User: The target is a DUF4376 domain-containing protein from an unclassified Hyphomicrobium, possibly just one domain of it. The binder is a nanobody.

Target: MASTTYTLNGANLTPGQPFVESGIAYPANWLALASNDDLAAHGIVKTVVSDPDPTPEEIKARLVAVADRKILALQASGVTINGVAVETTEKGLIMIGGAAQRADKDPSAVCHWTIAPGVDVDLNAETTTALGLAVSNWVDAGYVTLRAVYAAIDAGTITTAAQVEDPTTVGVMGWPVATITT

Starting nanobody: QVQLQESGGGLVQAGGSLKLSCTASGLTSDIENMGWFRQIARKKREFVASIYLQSGITNYLDSVKGRFIISRDDAKNTLYLQMNSLKPEDTAVYYCAALALKRVGGKEVPTNYWGQGTQVTVSS

Co-folded model of the target and the binder:
């Protein structure tokens, strides 16, 4: 949002209106067509008030918002561990967490896990427990990176959204990958 | 508070292998993530590989996937980078890095530590 005013000898000129200066009549569109050199030659002062640049705090807040969206996008993508896809949405984490708790208490448990529409696997208790731990570790790794990204934003090491998306470009170790083979 | 000591660099023919080591000492219990960066002459430092210490989750630069293997020995506080099928474009100074998340007064203070670097030269 910018505003422009024109003054001549301290008096405002209205854009779109004709005016007279030193006995010379100027047409209504003269200000719209005049170059800055034309304005100066006729003693007309053009004042432009632009929107202020964002403060450093506003810039950092925007970058933090990018980082927050990045961690949410990672969690929405899910993780695949040794070929077993796990949704890491809130519901997905509850489901794998519950399955792992059951498997930890019942060594004979069989977890019937859907990895894609119409594609199911049967997991024994040992594998189900290990899967739950691996998913939890993956979620934690994302938050480790998020904290490092927050600190790099605060320190001025990360200054662009692209650097939030790939912090390795500025010497910060990056986001965990979504496919894990152990 | 954390010191990183690299070793294992040197000269190798294209197609050969090297294994880099990085031993961490000092207040190592705060380290969450370790990795390798490299600096090719007159370029910015480039990420190579990392490992999250609690989970063992690894990340790799796309151009080194399948050729480089990051690993660690917890008992020795030592990070390794096994570099296979080396190419002349892998020539660089390789730096060990560690991210520590130290808690001070209830706040986490992330700190990056760097080793001194070790030269890897791959001849054609």

Where is the site?

Expert: It spans a helical stretch, N137 to D154, and a later, mostly loop segment, T168 to I180. Numbering is sequential along each chain, so here every residue above 124 is the target's and the rest are the nanobody's. All structures and outcomes are computed predictions, untested by experiment.

User: Is E108T+P110L beneficial, detrimental or neutral?

Expert: Strongly beneficial, by prediction. In CDR3, position 108 gives up its salt bridge to R147 and only grazes A151. Leucine 110 lies against A148 and V172, where proline met A151. Better hydrophobic packing may outweigh the lost charge pair. This becomes the baseline.

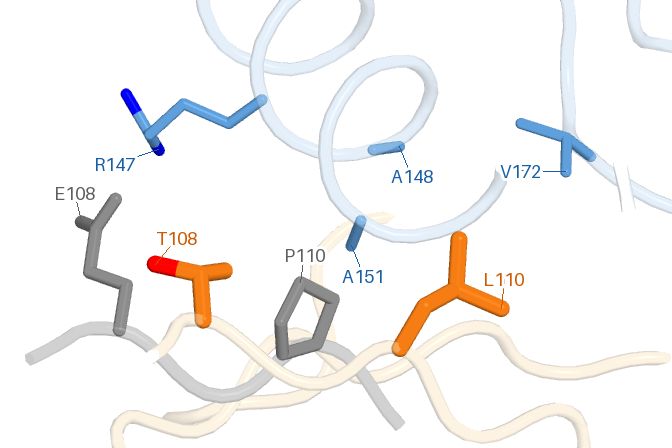
E108T+P110L near R147, A148, A151 and V172, with old side chains gray, new ones orange and target residues blue. Dashes in these pictures mark polar contacts in a single prediction; the discussion ignores those that don't recur across predictions.

User: If we make I57V+K107F, do we lose affinity?

Expert: Yes, predicted affinity falls sharply, and no reliable pose emerges. I57 in CDR2 touches N137, W138 and I180, while K107 in CDR3 pairs with D154. Phenylalanine cannot form that salt bridge, a possible cause.

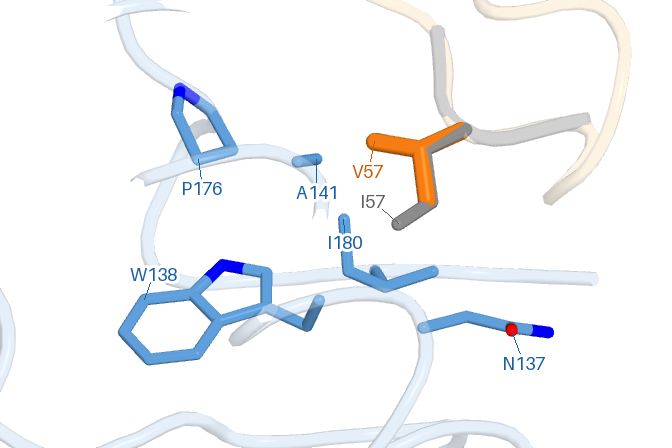
I57V overlaid on the baseline pose, near N137, W138 and I180.

User: Does E32R+Y52K+S55G+L110I make it a weaker binder?

Expert: Yes, much weaker in the prediction, with no dependable placement. E32 in CDR1 rests on V144, Y52 in CDR2 on A141 and V144, S55 on N137, and L110 on A148 and V172. Two positive charges beside V144 may be unwelcome.

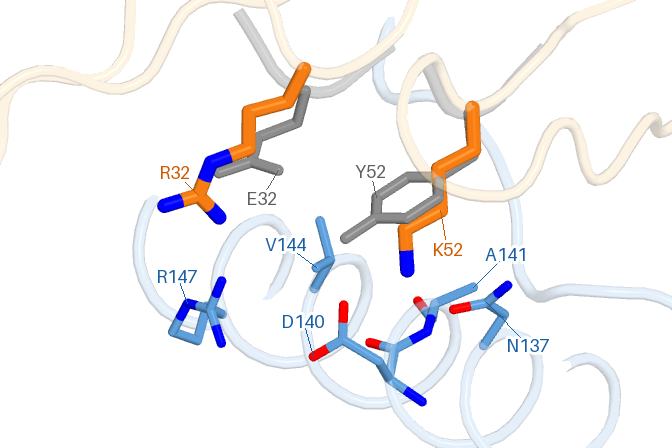
Y52K and E32R on the baseline pose, near A141, V144 and R147.

User: What does A97I+K107N do to recognition?

Expert: Predicted recognition suffers badly, leaving the pose uncertain. Isoleucine adds bulk where A97 in CDR3 just brushes M173, and asparagine removes the charge facing D154. Either could be responsible.

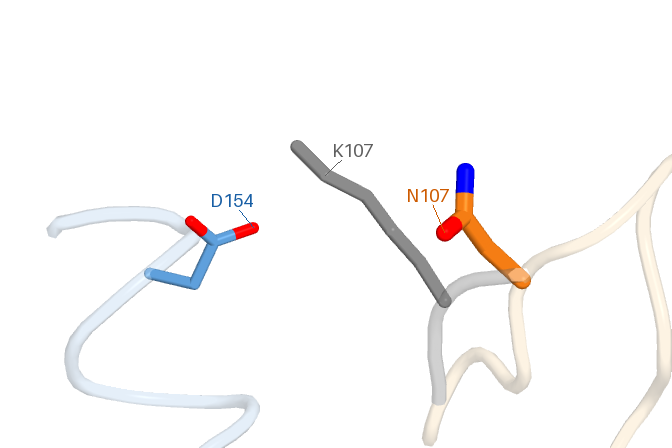
K107N on the baseline pose, beside D154.

User: How does E32K+N33K change affinity?

Expert: It probably lowers it greatly, as no convincing complex is predicted. These CDR1 positions lie against V144 and M173, nonpolar side chains that offer lysines no charge partner.

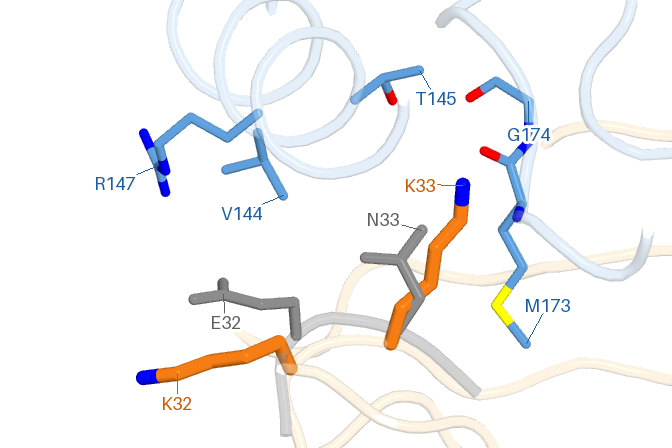
E32K+N33K on the baseline pose, near V144, R147 and M173.

User: With E32S+G35S+Y52I+L110F, would the nanobody hold on more firmly?

Expert: No, far less firmly by prediction, with no trustworthy pose. The changes shorten both residues touching V144, add a side chain at G35 next to M173, and enlarge the one against A148 and V172. Lost packing and crowding are both plausible.

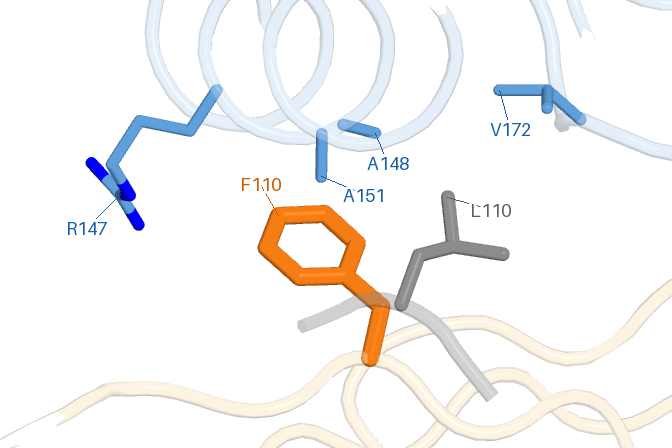
L110F on the baseline pose, near A148, A151 and V172.

User: Which label fits I31V: beneficial, detrimental or neutral?

Expert: Beneficial, in the prediction. Neither residue at this CDR1 position touches the target consistently, so the contacts do not explain the gain. The baseline now includes I31V.

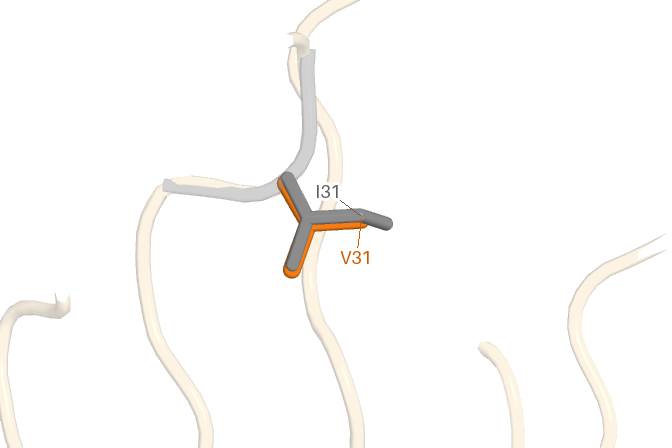
I31V, with no target residue close enough to draw.

User: Does N33Q+T108E cost affinity?

Expert: Yes, predicted affinity falls. Glutamine keeps the M173 contact and reaches V144, while E108 and E32 both form salt bridges to R147. The added contacts do not explain the loss, but they show that pairing with R147 guarantees nothing.

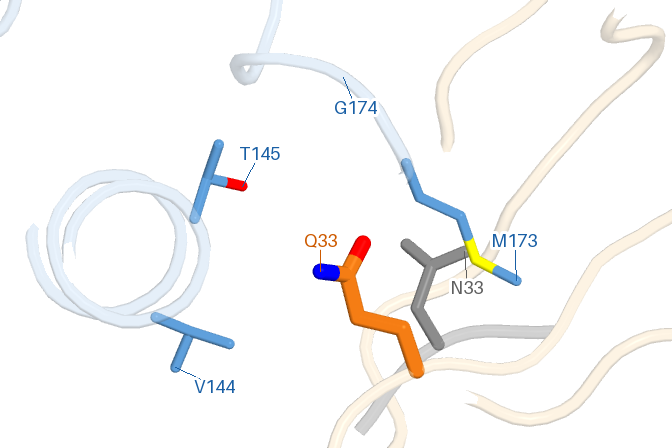
N33Q near V144, T145 and M173.

User: Is binding weaker with S55D+I57S+N59D+L110I?

Expert: Yes, the prediction is much weaker, and the pose is unresolved. In CDR2, serine replaces the isoleucine covering W138 and I180, and acids arrive beside N137 and at N59, which hydrogen-bonds to the W175 backbone. That may be too polar, though the V172 contact at 110 is altered too.

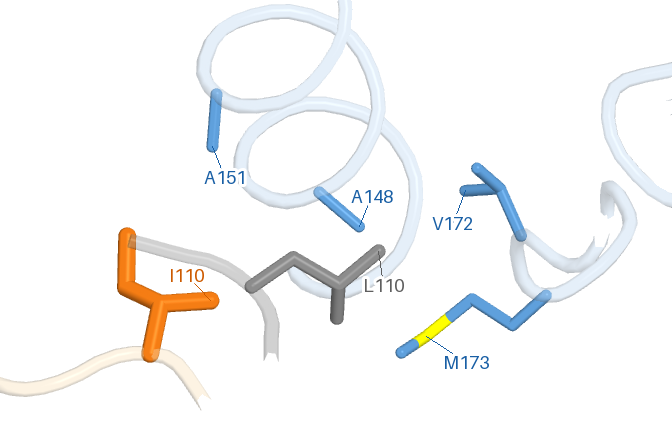
L110I on the baseline pose, near A148 and V172.

User: Can you explain how Y52L+S55H+I57A+L110V affects recognition?

Expert: Modelled recognition suffers severely, with no firm placement. Y52 lies against A141, V144 and P176 and hydrogen-bonds to T145 and the G174 backbone, bonds that a leucine side chain cannot make. Smaller residues at 57 and 110 may also lose packing, while histidine adds bulk near N137.

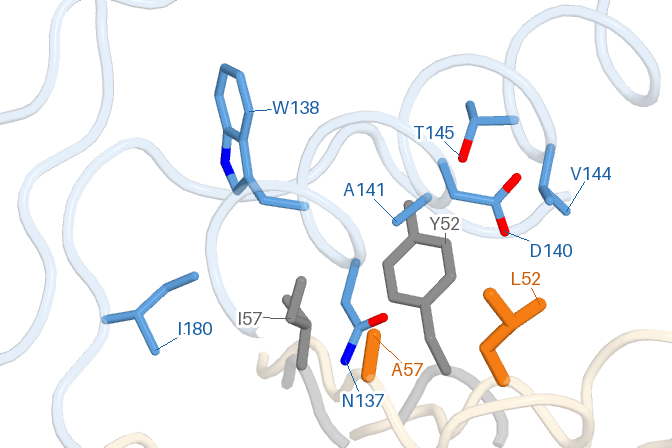
Y52L and I57A near W138, A141, V144, T145 and I180.

User: What happens to affinity with E32Y alone?

Expert: It probably drops steeply, since no reliable pose is predicted. Glutamate rests on V144, and the bulkier ring may not fit with this baseline's other side chains.

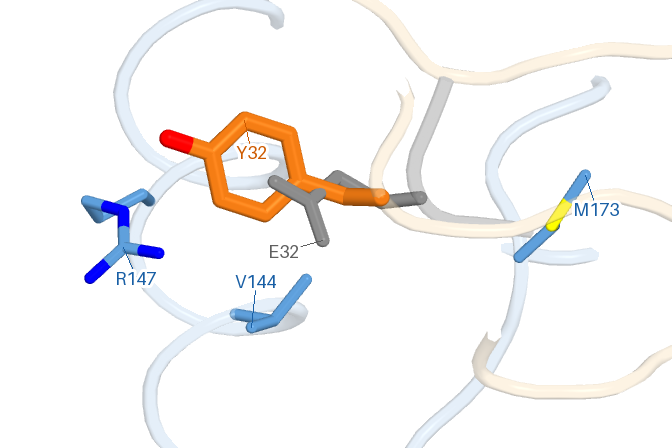
E32Y near V144, R147 and M173.

User: Would N33R+Y52W give a firmer hold?

Expert: No, a far looser one is expected, and the binding mode is unclear. Arginine puts a long, charged side chain by M173. Tryptophan remains aromatic but is larger and lacks tyrosine's hydroxyl, which may disrupt the bonds to T145 and G174.

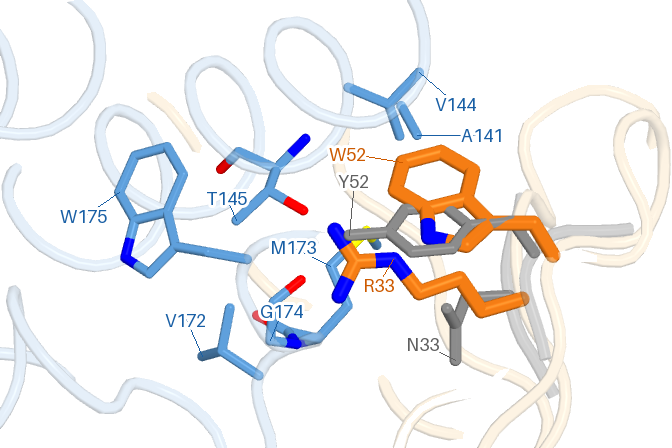
N33R+Y52W on the baseline pose, near T145, M173 and G174.

User: Would you call N33L beneficial, detrimental or neutral?

Expert: Highly detrimental, by prediction, with no credible pose. Leucine might seem a natural partner for M173, but this single change suggests that asparagine's particular shape or polarity matters.

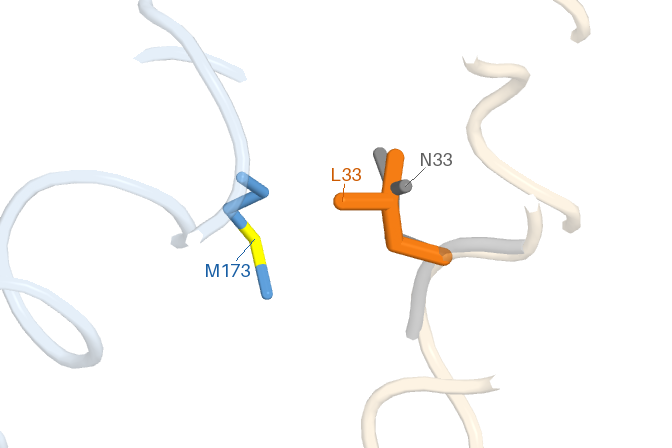
N33L on the baseline pose, beside M173.

User: Do we lose affinity with E32Y+S55G+I57V+L99A?

Expert: No, we gain predicted affinity. Y32 covers A148 as well as V144, and V57 keeps W138 while trading I180 for N137 and A141. G55 only skims N137, and A99 in CDR3 withdraws from V172 and mostly from M173, which framework F37 now meets. E32Y alone fares badly, so a smaller residue elsewhere, perhaps A99, may make room for the ring. All four join the baseline.

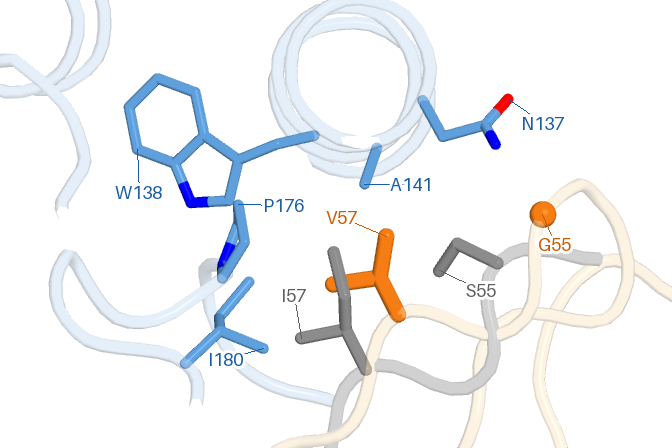
I57V and S55G near N137, W138 and A141.

User: Does N33D+V57Q+A99G+T108V weaken binding?

Expert: Yes, greatly, according to the prediction. D33 still touches M173 and V108 still grazes A151, but Q57 exchanges N137 and A141 for I180, and G99 makes no lasting contact. Y32 loses A148, Y52 loses V144 and N59 loses P176, suggesting looser packing overall.

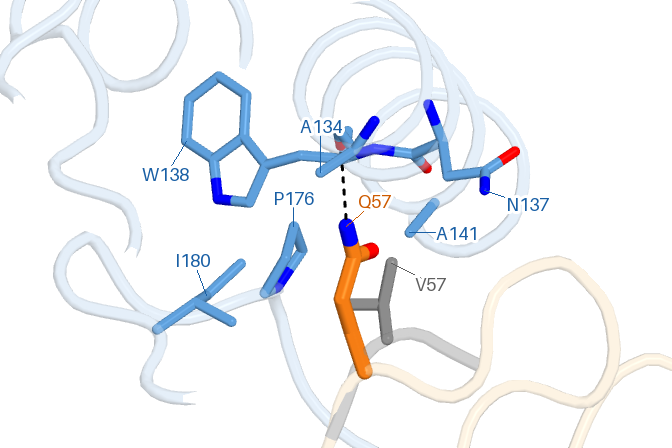
V57Q near N137, W138, A141 and I180.

User: How is recognition affected by Y52R+L110I?

Expert: It suffers heavily in the prediction, and no pose is dependable. Arginine replaces the ring between the helix and loop, while isoleucine branches differently against A148 and V172. Each could spoil the fit.

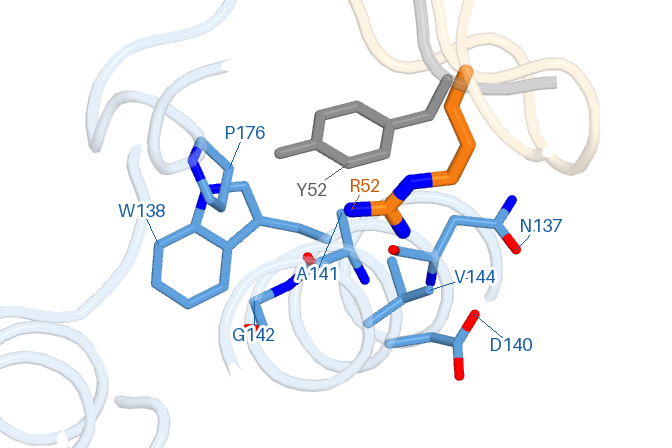
Y52R on the baseline pose, near A141, V144 and P176.

User: Which design is best overall?

Expert: The one carrying I31V+E32Y+S55G+I57V+L99A+E108T+P110L. It is predicted to be far better than the start, with a confidently modelled interface.

Final nanobody: QVQLQESGGGLVQAGGSLKLSCTASGLTSDVYNMGWFRQIARKKREFVASIYLQGGVTNYLDSVKGRFIISRDDAKNTLYLQMNSLKPEDTAVYYCAAAALKRVGGKTVLTNYWGQGTQVTVSS

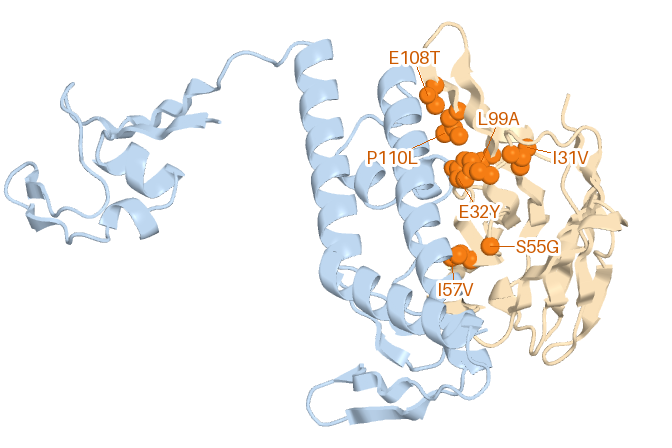
The final complex, with the target pale blue, the nanobody pale orange and changed side chains as orange spheres.

User: What does this target want from a binder?

Expert: The predictions favor close, largely nonpolar packing with a few specific polar links. They favor tyrosine at 52, packed between helix and loop and bonded to T145 and G174, and leucine at 110 against A148 and V172. Lysine 107 pairs with D154, and N59 bonds to the W175 and V177 backbone. Every variant replacing one of these four fares badly, though always with other changes present.

Position 57 suits valine or isoleucine against W138, and 33 suits asparagine beside M173. Tyrosine at 32 helps cover V144 and A148, but is favored only alongside G55, V57 and A99. L101 meets R147 and A148, and framework F37, F47 and W114 cover the segment from T168 to M173.

The predictions argue against positive charges at 32, 33 or 52, polar residues at 57, and leucine at 33. A salt bridge to R147 appears dispensable.